The target was the REM-1 domain of serine/threonine-protein kinase N2 from Danio rerio: DTPKSETRMSTNSNRLAALKKQADIELKVKQGAEDMIQMYSNGSSKDRKLLAAAQQMLQDSKTKIEFIRMQILKASQTSEI

The starting binder was an antibody Fv: VH: QVQLQESGPGLVKPSETLSLTCTVSGFSVGEAVLHWVRQAPGKGLEWLGVIFFKGITHYNTPFTSRLTISVDTSKNQFSLKLSSVTAADTAVYYCARQRSGPLDHWGQGTLVTVSS VL: EIVLTQSPDFQSVTPKEKVTITCRASQSVSSYLHWYQQKPDQSPKLLIKHASTLQSGIPSRFSGSGSGTDFTLTINSLEAEDAATYYCQQNNSVPLTFGQGTKLEIK

In silico complex, binder last:
């Protein structure tokens, strides 16, 4: 029972909670980008630039979600070692 | 609890700018896709426009030259400005949130009358 | 823009009867069609999303069906509190559009 061991476990728990919060927020951003893409997929030529921006937002959000999920997995595995 | 509430002057003179604010609670404007919709007395619903994350907006074609939708994340509000109003702009104005397709929560609405 | 045409415009109905309201789109909206109820002096309330999915908290007497261009809202056993105007709405494409509304009154 060392203070360093308990601090490391508390730090990993706080990090895990923060990562899960970040993932939740990014899932909402992803859902908004999907709604935007749906609304502009059959739009006029004037909507092409806006559609491209929404598609980039979706791709960025997917990438962020995957990265956060990898960090959640690493944090969970580290607490077991 | 998710809530949206419109506020602003109920009477606006012709040629002036109609300005409304929607105050939200139970969610952040920074995490939401938000719309303005209006309804003239005794008439149906008319979509005005939307604001997405990062301030990206789209306005219905008749309003592109007169409508501005903006967000203030520090106050958890978003707003509508409609310039050069006429009697045809008299309506109940609603703010609404979009989630995964439909407008799932609406404000109570506020009547704006355009009259001398 | 996609025009949504509701039928009927108005119907006077007796409690406990089955009521059917239709919404026809001028071009396909796939399943991106939603139904709202608006009681006098109130804001619209979401009833049915994506043509057929009942919104949480909405009584099971309400149901929706259809896809593409033809959609139906059904109230299986009308109650007095269902007197309202009903709107369909699509978000398949911008601009978002609503049907003209169907007003139900109680006899």
């Amino acid at each position: 029972d060392t203070p360093k061991s308990e601090t490391r476990m508390s730090t990993n728990s706080n990090r895990l909670a923060a990562l899960k919060k970040q993932a939740d927020i990014e899932l909402k951003v992803k859902q908004g980008a999907e709604d935007m893409i749906q609304m502009y997929s059959n739009g006029s030529s004037k909507d092409r630039k806006l559609l491209a921006a929404a598609q980039q937002m979706l791709q960025d959000s997917k990438t962020k979600i995957e990265f956060i999920r990898m960090q959640i997995l690493k944090a969970s595995q580290t607490s077991e070692i | 609890q998710v809530q949206l509430q419109e506020s602003g002057p109920g009477l606006v003179k012709p040629s002036e700018t109609l300005s409304l604010t929607c105050t939200v609670s139970g969610f952040s404007v920074g995490e939401a896709v938000l719309h303005w919709v209006r309804q003239a007395p005794g008439k149906g619903l008319e979509w005005l426009g939307v604001i997405f994350f990062k301030g990206i907006t789209h306005y219905n074609t008749p309003f592109t030259s007169r409508l501005t939708i903006s967000v203030d994340t520090s106050k958890n509000q978003f707003s509508l400005k409609l310039s050069s109003v006429t009697a045809a702009d008299t309506a109940v104005y609603y703010c609404a949130r979009q989630r995964s397709g439909p407008l799932d929560h609406w404000g109570q609405g506020t009547l704006v009358t355009v009259s001398s | 823009e996609i025009v949504l045409t509701q039928s009927p415009d108005f119907q006077s109905v007796t409690p406990k009867e089955k009521v059917t309201i239709t919404c026809r789109a001028s071009q396909s909206v796939s399943s991106y069609l939603h139904w709202y109820q608006q009681k006098p002096d109130q804001s619209p309330k979401l009833l049915i999303k994506h043509a057929s999915t009942l919104q949480s908290g909405i009584p099971s007497r309400f149901s929706g069906s259809g896809s593409g261009t033809d959609f139906t809202l059904t109230i299986n056993s009308l109650e007095a509190e269902d007197a309202a105007t009903y709107y369909c709405q699509q978000n398949n494409s911008v601009p978002l559009t609503f049907g003209q509304g169907t007003k139900l009154e109680i006899k």

The site was a largely helical surface, with nonpolar target residues V29, M36, M39, L50 and M57 and the aromatic Y40 alongside the polar K28, Q31, D35 and Q38. In the starting design, CDR-H2 covered much of the nonpolar patch, CDR-H3 met target D35, and the VL loops lay against target Q38, M39 and Y40. Binder residues are marked VH or VL and numbered sequentially along each chain. All structures and binding outcomes here were predicted from modeled complexes, and none was measured. Each trial was compared with the baseline, meaning the best design up to that point.

In trial 1, VH Q98R in CDR-H3 was computed to be unfavorable. The glutamine had rested against target D35, and the arginine added a salt bridge to it and reached target M39. Although some neighbors also gained contacts, VH V33 lost target G32 and VH F52 lost target M39. Fitting a bulky charged group beside a methionine may have cost more than the salt bridge returned.

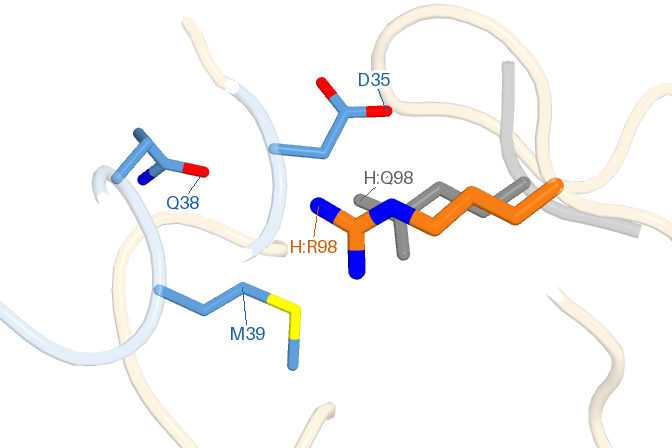
VH Q98R near target D35, Q38 and M39, with the old side chain in gray, the new one in orange and target residues in blue. Each close-up shows one of several predicted models, with close polar atoms joined by dashes; a bond that most other predictions lack is treated as absent in the text.

Trial 2 combined VL Y32L, N91L and L96F, and was computed to be strongly unfavorable. Beforehand, VL Y32 in CDR-L1 had touched target Q38, while VL N91 and L96 in CDR-L3 had both met target M39. The variant could not be placed reliably on the target, so its contacts offered no explanation and no single mutation could be blamed.

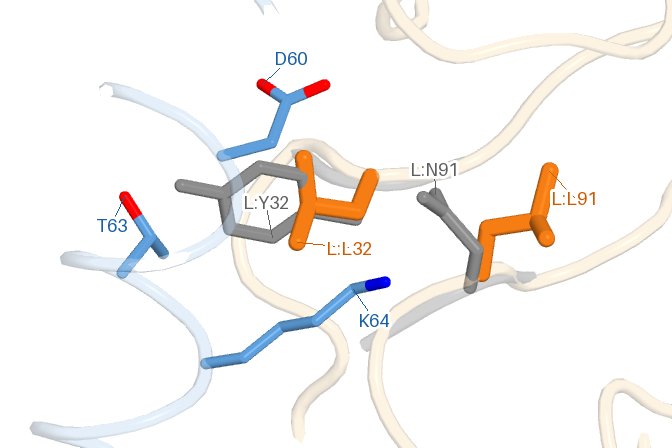
VL Y32L and N91L, with the old binder laid onto the new pose and target D60, T63 and K64 drawn.

VH F53E, VH S100N and VL L96Y, in trial 3, were computed to be neutral. In CDR-H2, VH F53 had covered target V29, G32 and M57, of which the glutamate kept only V29. VH N100 preserved the backbone hydrogen bond to target D35 and added contact with target Q31, while VL Y96 stayed on target M39. Gains and losses may have canceled, and the starting design remained the baseline.

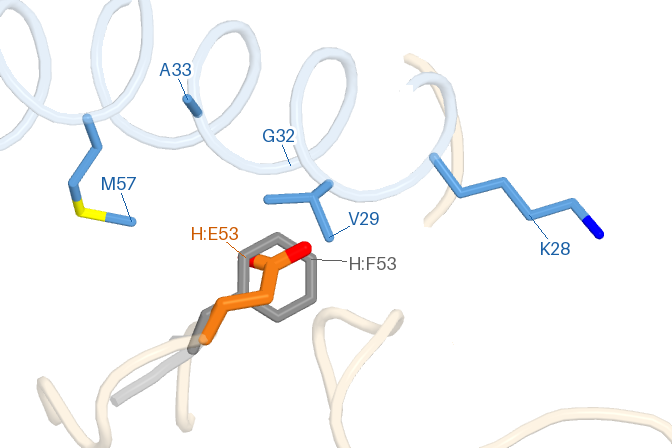
VH F53E beside target V29, G32, A33 and M57.

Trial 4 introduced VH Q98M, VH R99Q and VL V94A, a set computed to be favorable. VH M98 spanned target D35 and M39, as arginine had, but without a charge. VH R99 had sat near the likewise positive target K28, and glutamine removed that pairing and hydrogen-bonded to target Q31. The smaller VL A94 still touched target M39 and Y40, and its backbone now bonded to the backbone of M39. Each change was a plausible contributor, though none was tested alone. All three entered the baseline.

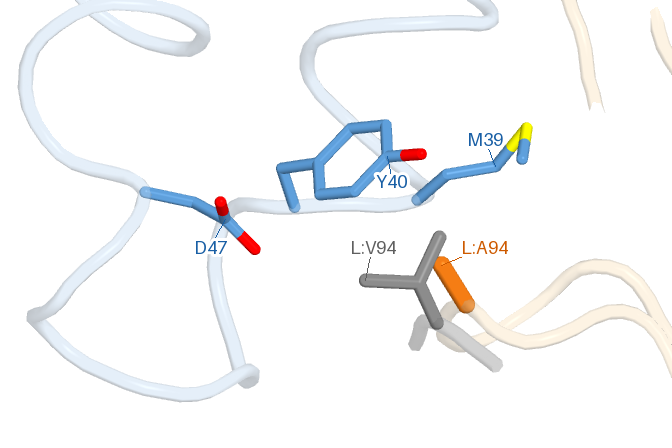
VL V94A with target M39, Y40 and D47.

For trial 5, VH I56Y, VH M98R and VL Y32N were computed to be unfavorable. The tyrosine at VH 56 met target A53 where isoleucine had met target L50, and VL N32 lacked the hydrogen bond that tyrosine had made to target Q38. VH R98 bonded to the backbone of target D35 but gave up methionine's contact with target M39. The result agreed with trial 1 in suggesting that arginine suited this position poorly, although the other mutations may have shared the cost.

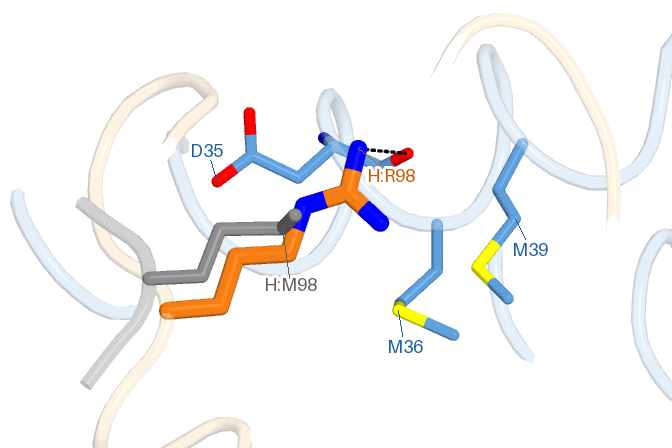
VH M98R next to target D35, M36 and M39.

Trial 6, with VH F53I, VL S93I and VL A94V, was computed to be unfavorable. VH I53 held target V29 and M57 but no longer covered target G32 and A33, small residues over which a flat ring can lie. VL I93 picked up target N42. Restoring valine at VL 94 removed the backbone bond to target M39, which suggested that a small side chain let the two backbones approach.

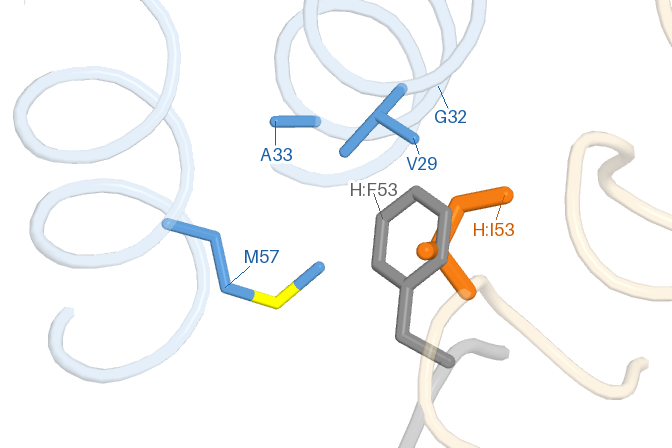
VH F53I against target V29, G32, A33 and M57.

The mutations of trial 7, VH F52N, VH S100R and VL S93N, were computed to be unfavorable. VH F52 had nestled among target M36, L50, A54 and M57, whereas the small, polar asparagine reached only M57. VH R100 retained the bonds to target Q31 and D35, and VL N93 added one to the backbone of target N42. Loss of the ring from the nonpolar patch seemed the likeliest cause, though it was not isolated.

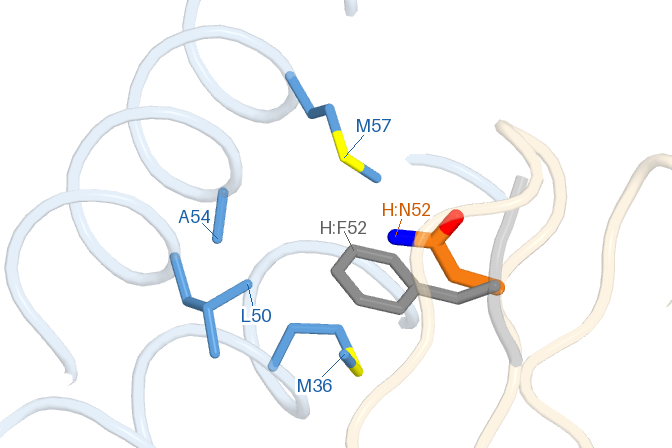
VH F52N among target M36, L50, A54 and M57.

Trial 8 tested VH S100R alone, and it was computed to be neutral. Serine's hydrogen bond to target Q31 gave way to packing against the same residue, while the backbone bond to target D35 survived. A contact made through the backbone could explain this tolerance. The result also pointed toward the other two mutations as the source of the loss in trial 7.

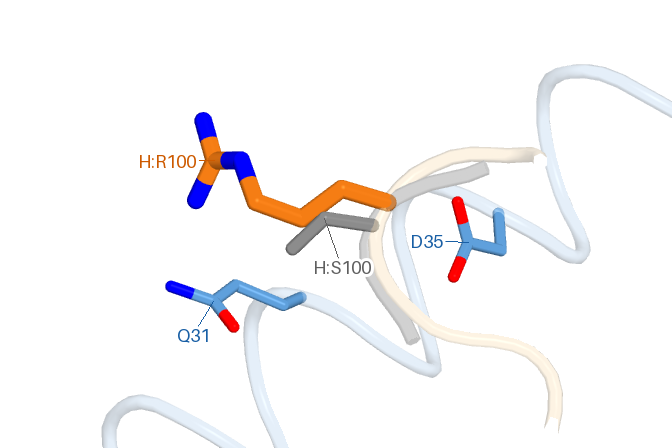
VH S100R with target Q31 and D35.

In trial 9, the combination of VH E31V, VH H58D and VL N91S was computed to be unfavorable. In CDR-H1, the contact of VH 31 moved from target I25 to V29, and VL 91 remained marginal to the interface. VH D58 kept histidine's contacts with target Y40 and L50, including the hydrogen bond to Y40, but placed a negative charge near target D47. That repulsion may have contributed, as may VH F52 losing target L50 and M57.

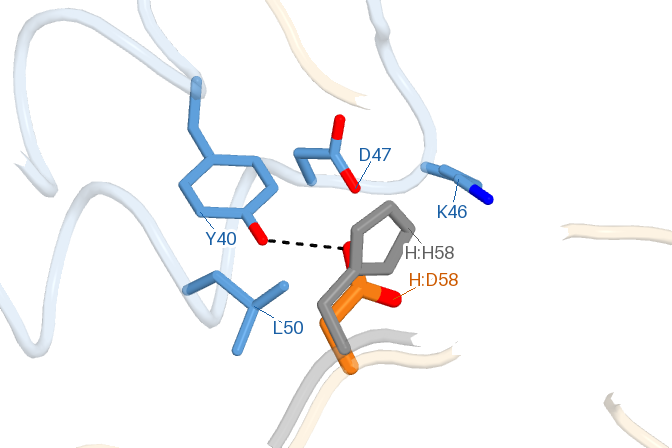
VH H58D near target Y40, K46, D47 and L50.

VH F53H, the only mutation in trial 10, was computed to make little difference. The more polar ring kept target M57 but let go of target V29, G32 and A33. Phenylalanine's broad coverage therefore appeared dispensable, which cautioned against blaming trial 6 on that position alone.

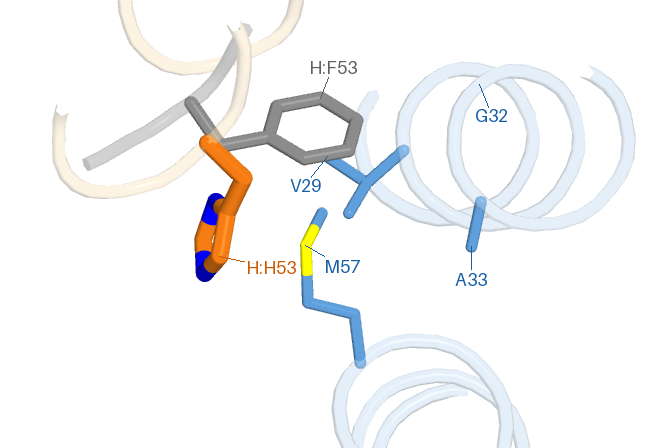
VH F53H beside target V29, G32, A33 and M57.

Trial 11 brought together VH E31Y, VL N91Y and VL A94L, and was computed to be neutral. VH Y31 extended from target I25 to V29, and VL Y91 settled against target Q38, which asparagine had only grazed. VL L94 kept target M39 and Y40 but, like valine, lacked the backbone bond. The added aromatic packing may have offset that loss. The baseline was still the design from trial 4.

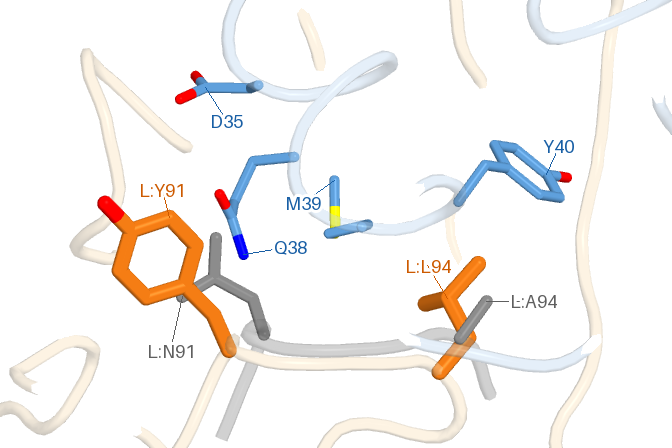
VL A94L and N91Y with target D35, Q38, M39 and Y40.

In trial 12, VH H58G in CDR-H2 was computed to be favorable. Histidine had hydrogen-bonded to target Y40 and leaned on both it and target L50, while glycine scarcely reached either. Elsewhere, VH H35 and W47 gained target M39, and VH F52 exchanged target L50 for G32. Removing the side chain may have let the Fv settle more closely around target M39, since the local contacts alone did not explain the gain. The mutation was carried forward.

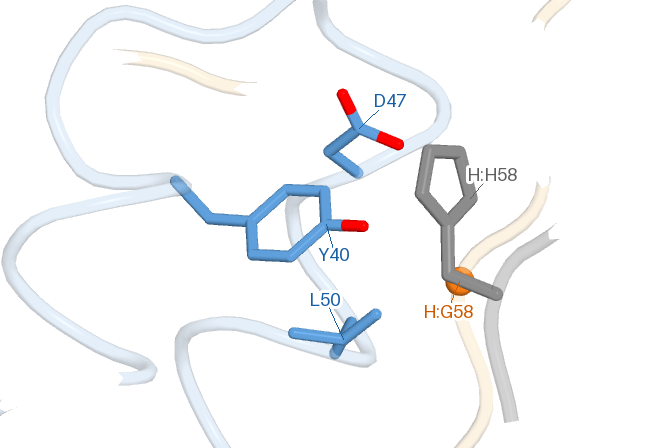
VH H58G near target Y40, D47 and L50.

VH F53M, T57I and S100K made up trial 13 and were computed to be favorable. In this baseline VH F53 had touched only target M57, and the flexible methionine reached target V29 as well. VH 57 hardly met target L50 with either side chain. VH K100 traded a hydrogen bond to target Q31 for packing and kept the backbone bond to target D35, much as arginine had without benefit. Better nonpolar fit at VH 53 was one possible reason, but the credit could not be divided. All three joined the baseline.

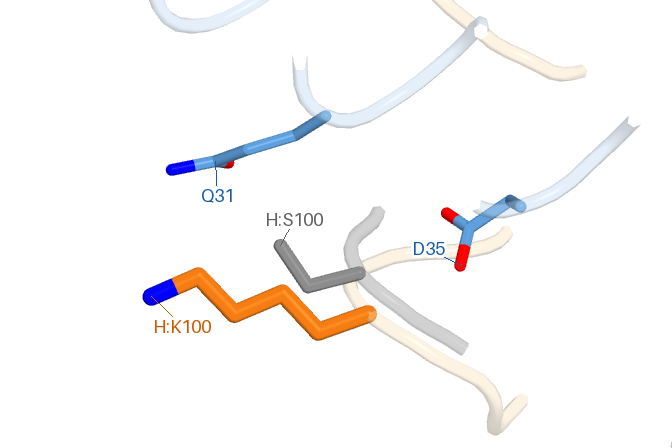
VH S100K alongside target Q31 and D35.

Trial 14, VL Y32T, was computed to be neutral and was not kept. Threonine still touched target Q38 but lost tyrosine's hydrogen bond to it. Nearby, VL N92 switched from a backbone to a side-chain bond with target Q38, suggesting that this polar residue could be met in several ways.

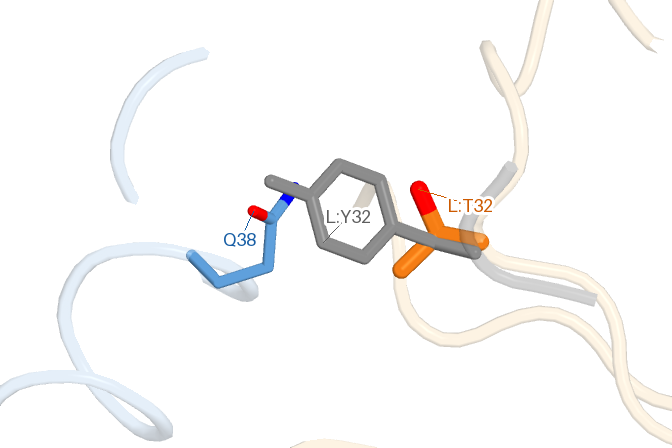
VL Y32T and target Q38.

In trial 15, VH V50W, VL Y32T and VL N91L were computed to be strongly unfavorable. VH V50 had lain against target M36 and M39, and tryptophan kept both while adding packing and a hydrogen bond to target Y40. VL L91 moved onto target M39, VL T32 nearly left target Q38, and VH V33 and H35 lost target M36 and M39, respectively. Because VL Y32T alone had been neutral, crowding around the methionines by the other two mutations was a reasonable inference. VL N91L had also been part of the large loss in trial 2, but was not isolated in either case.

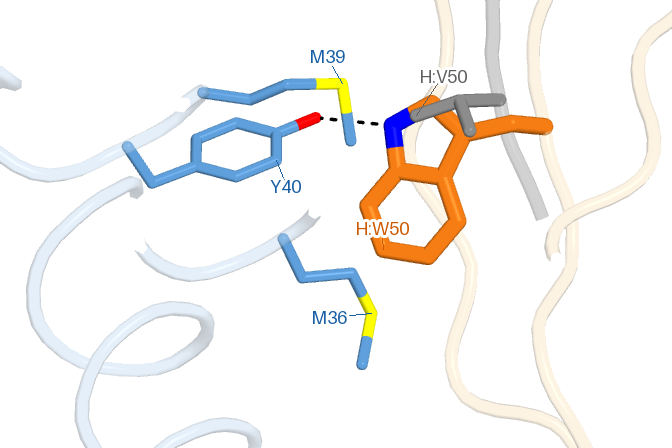
VH V50W against target M36, M39 and Y40.

On its own in trial 16, VL Y32N was computed to leave binding about the same. Asparagine made only a glancing contact with target Q38, where tyrosine had both packed and hydrogen-bonded. Together with trial 14, this implied that the ring contributed little, and it hinted that the VH mutations had mattered more in trial 5.

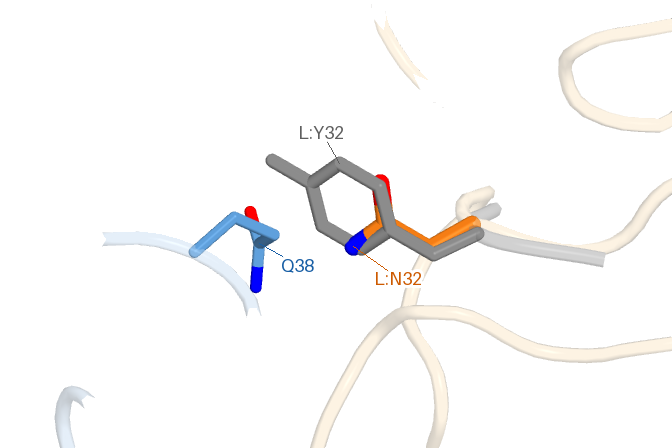
VL Y32N beside target Q38.

Trial 17 combined VH E31D, VH Q99R and VL N92Y, with a result computed to be neutral. VH E31 had by now formed a salt bridge with target K28, which the shorter aspartate lost, and VH R99 again put a positive charge near that lysine. VL Y92 kept the backbone bond to target Q38 and added packing and a hydrogen bond to target N42. The VL gain may have balanced the poorer charge pairing in VH, and the baseline was unchanged.

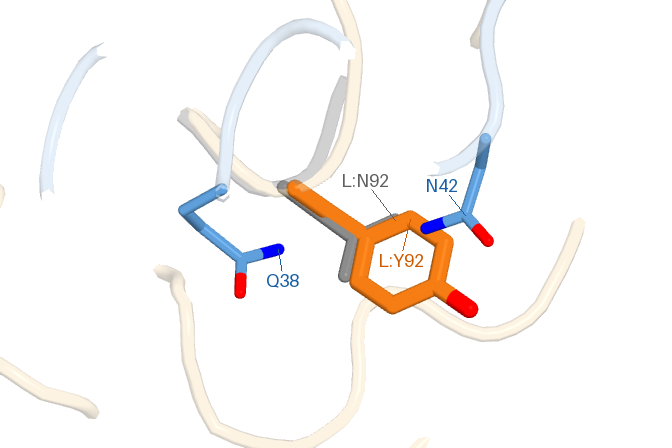
VL N92Y with target Q38 and N42.

VH E31M, V33L and K54V, in trial 18, were computed to be unfavorable. VH M31 exchanged the salt bridge to target K28 for contact with target I25 and V29, while VH 54 had no stable contact before or after. The larger VH L33 added target D35 to its contacts with G32 and M36, but VH H35 lost target M39 and VH F52 lost target M36. Either the missing salt bridge or displaced neighbors could have been responsible.

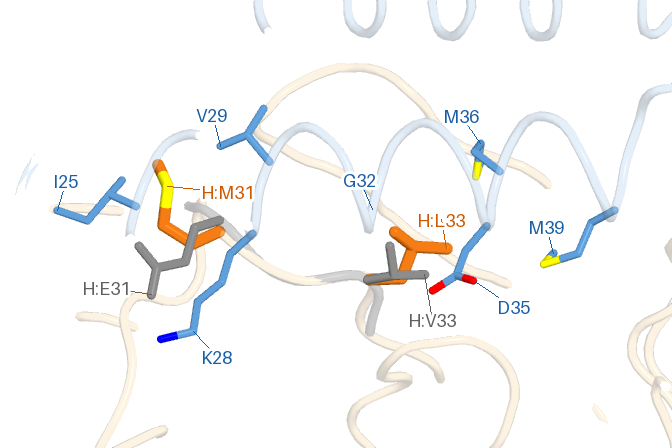
VH V33L and E31M with target I25, K28, V29, G32, D35, M36 and M39.

The best design overall came from trial 13 and was computed to be far more favorable than the start, with a confidently modeled interface. It carried VH F53M, T57I, H58G, Q98M, R99Q and S100K, together with VL V94A: VH: QVQLQESGPGLVKPSETLSLTCTVSGFSVGEAVLHWVRQAPGKGLEWLGVIFMKGIIGYNTPFTSRLTISVDTSKNQFSLKLSSVTAADTAVYYCARMQKGPLDHWGQGTLVTVSS VL: EIVLTQSPDFQSVTPKEKVTITCRASQSVSSYLHWYQQKPDQSPKLLIKHASTLQSGIPSRFSGSGSGTDFTLTINSLEAEDAATYYCQQNNSAPLTFGQGTKLEIK

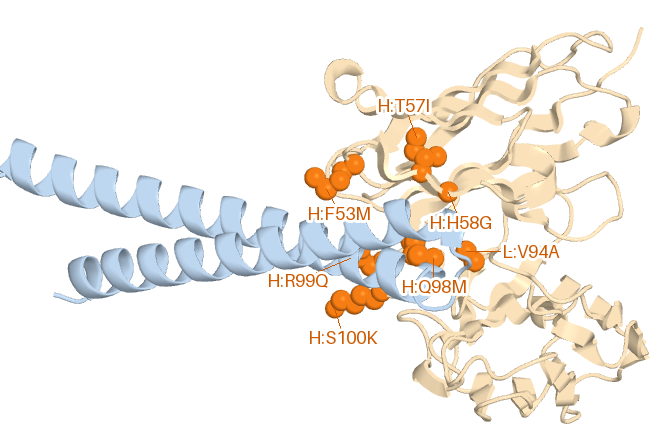
The whole final complex, with the target in pale blue, the binder in pale orange and side chains that differ from the start as orange spheres.

Taken together, the predictions favored a close nonpolar fit around target M36, M39 and M57. An aromatic VH F52 covered the patch, flanked by hydrophobic VH M53 and I56 and by compact valines at VH 33 and 50. Target M39 was surrounded by VH H35, V50 and M98 and by VL A94 and L96. Small residues had a place too: glycine at VH 58 was the only gain traced to a single mutation, and alanine at VL 94 made a backbone bond that valine and leucine did not.

On the polar side, the favored models used backbone hydrogen bonds from VH 100 and 101 to target D35 and from VL 92 to target Q38, with glutamate at VH 31 facing target K28 and an uncharged residue at VH 99. The side chains at VH 100 and VL 32 could vary. The predictions argued against arginine at VH 98 and, less certainly because the mutations came in groups, against a small polar residue at VH 52, an acid at VH 58, added bulk at VH 33 or 50, and leucine at VL 91.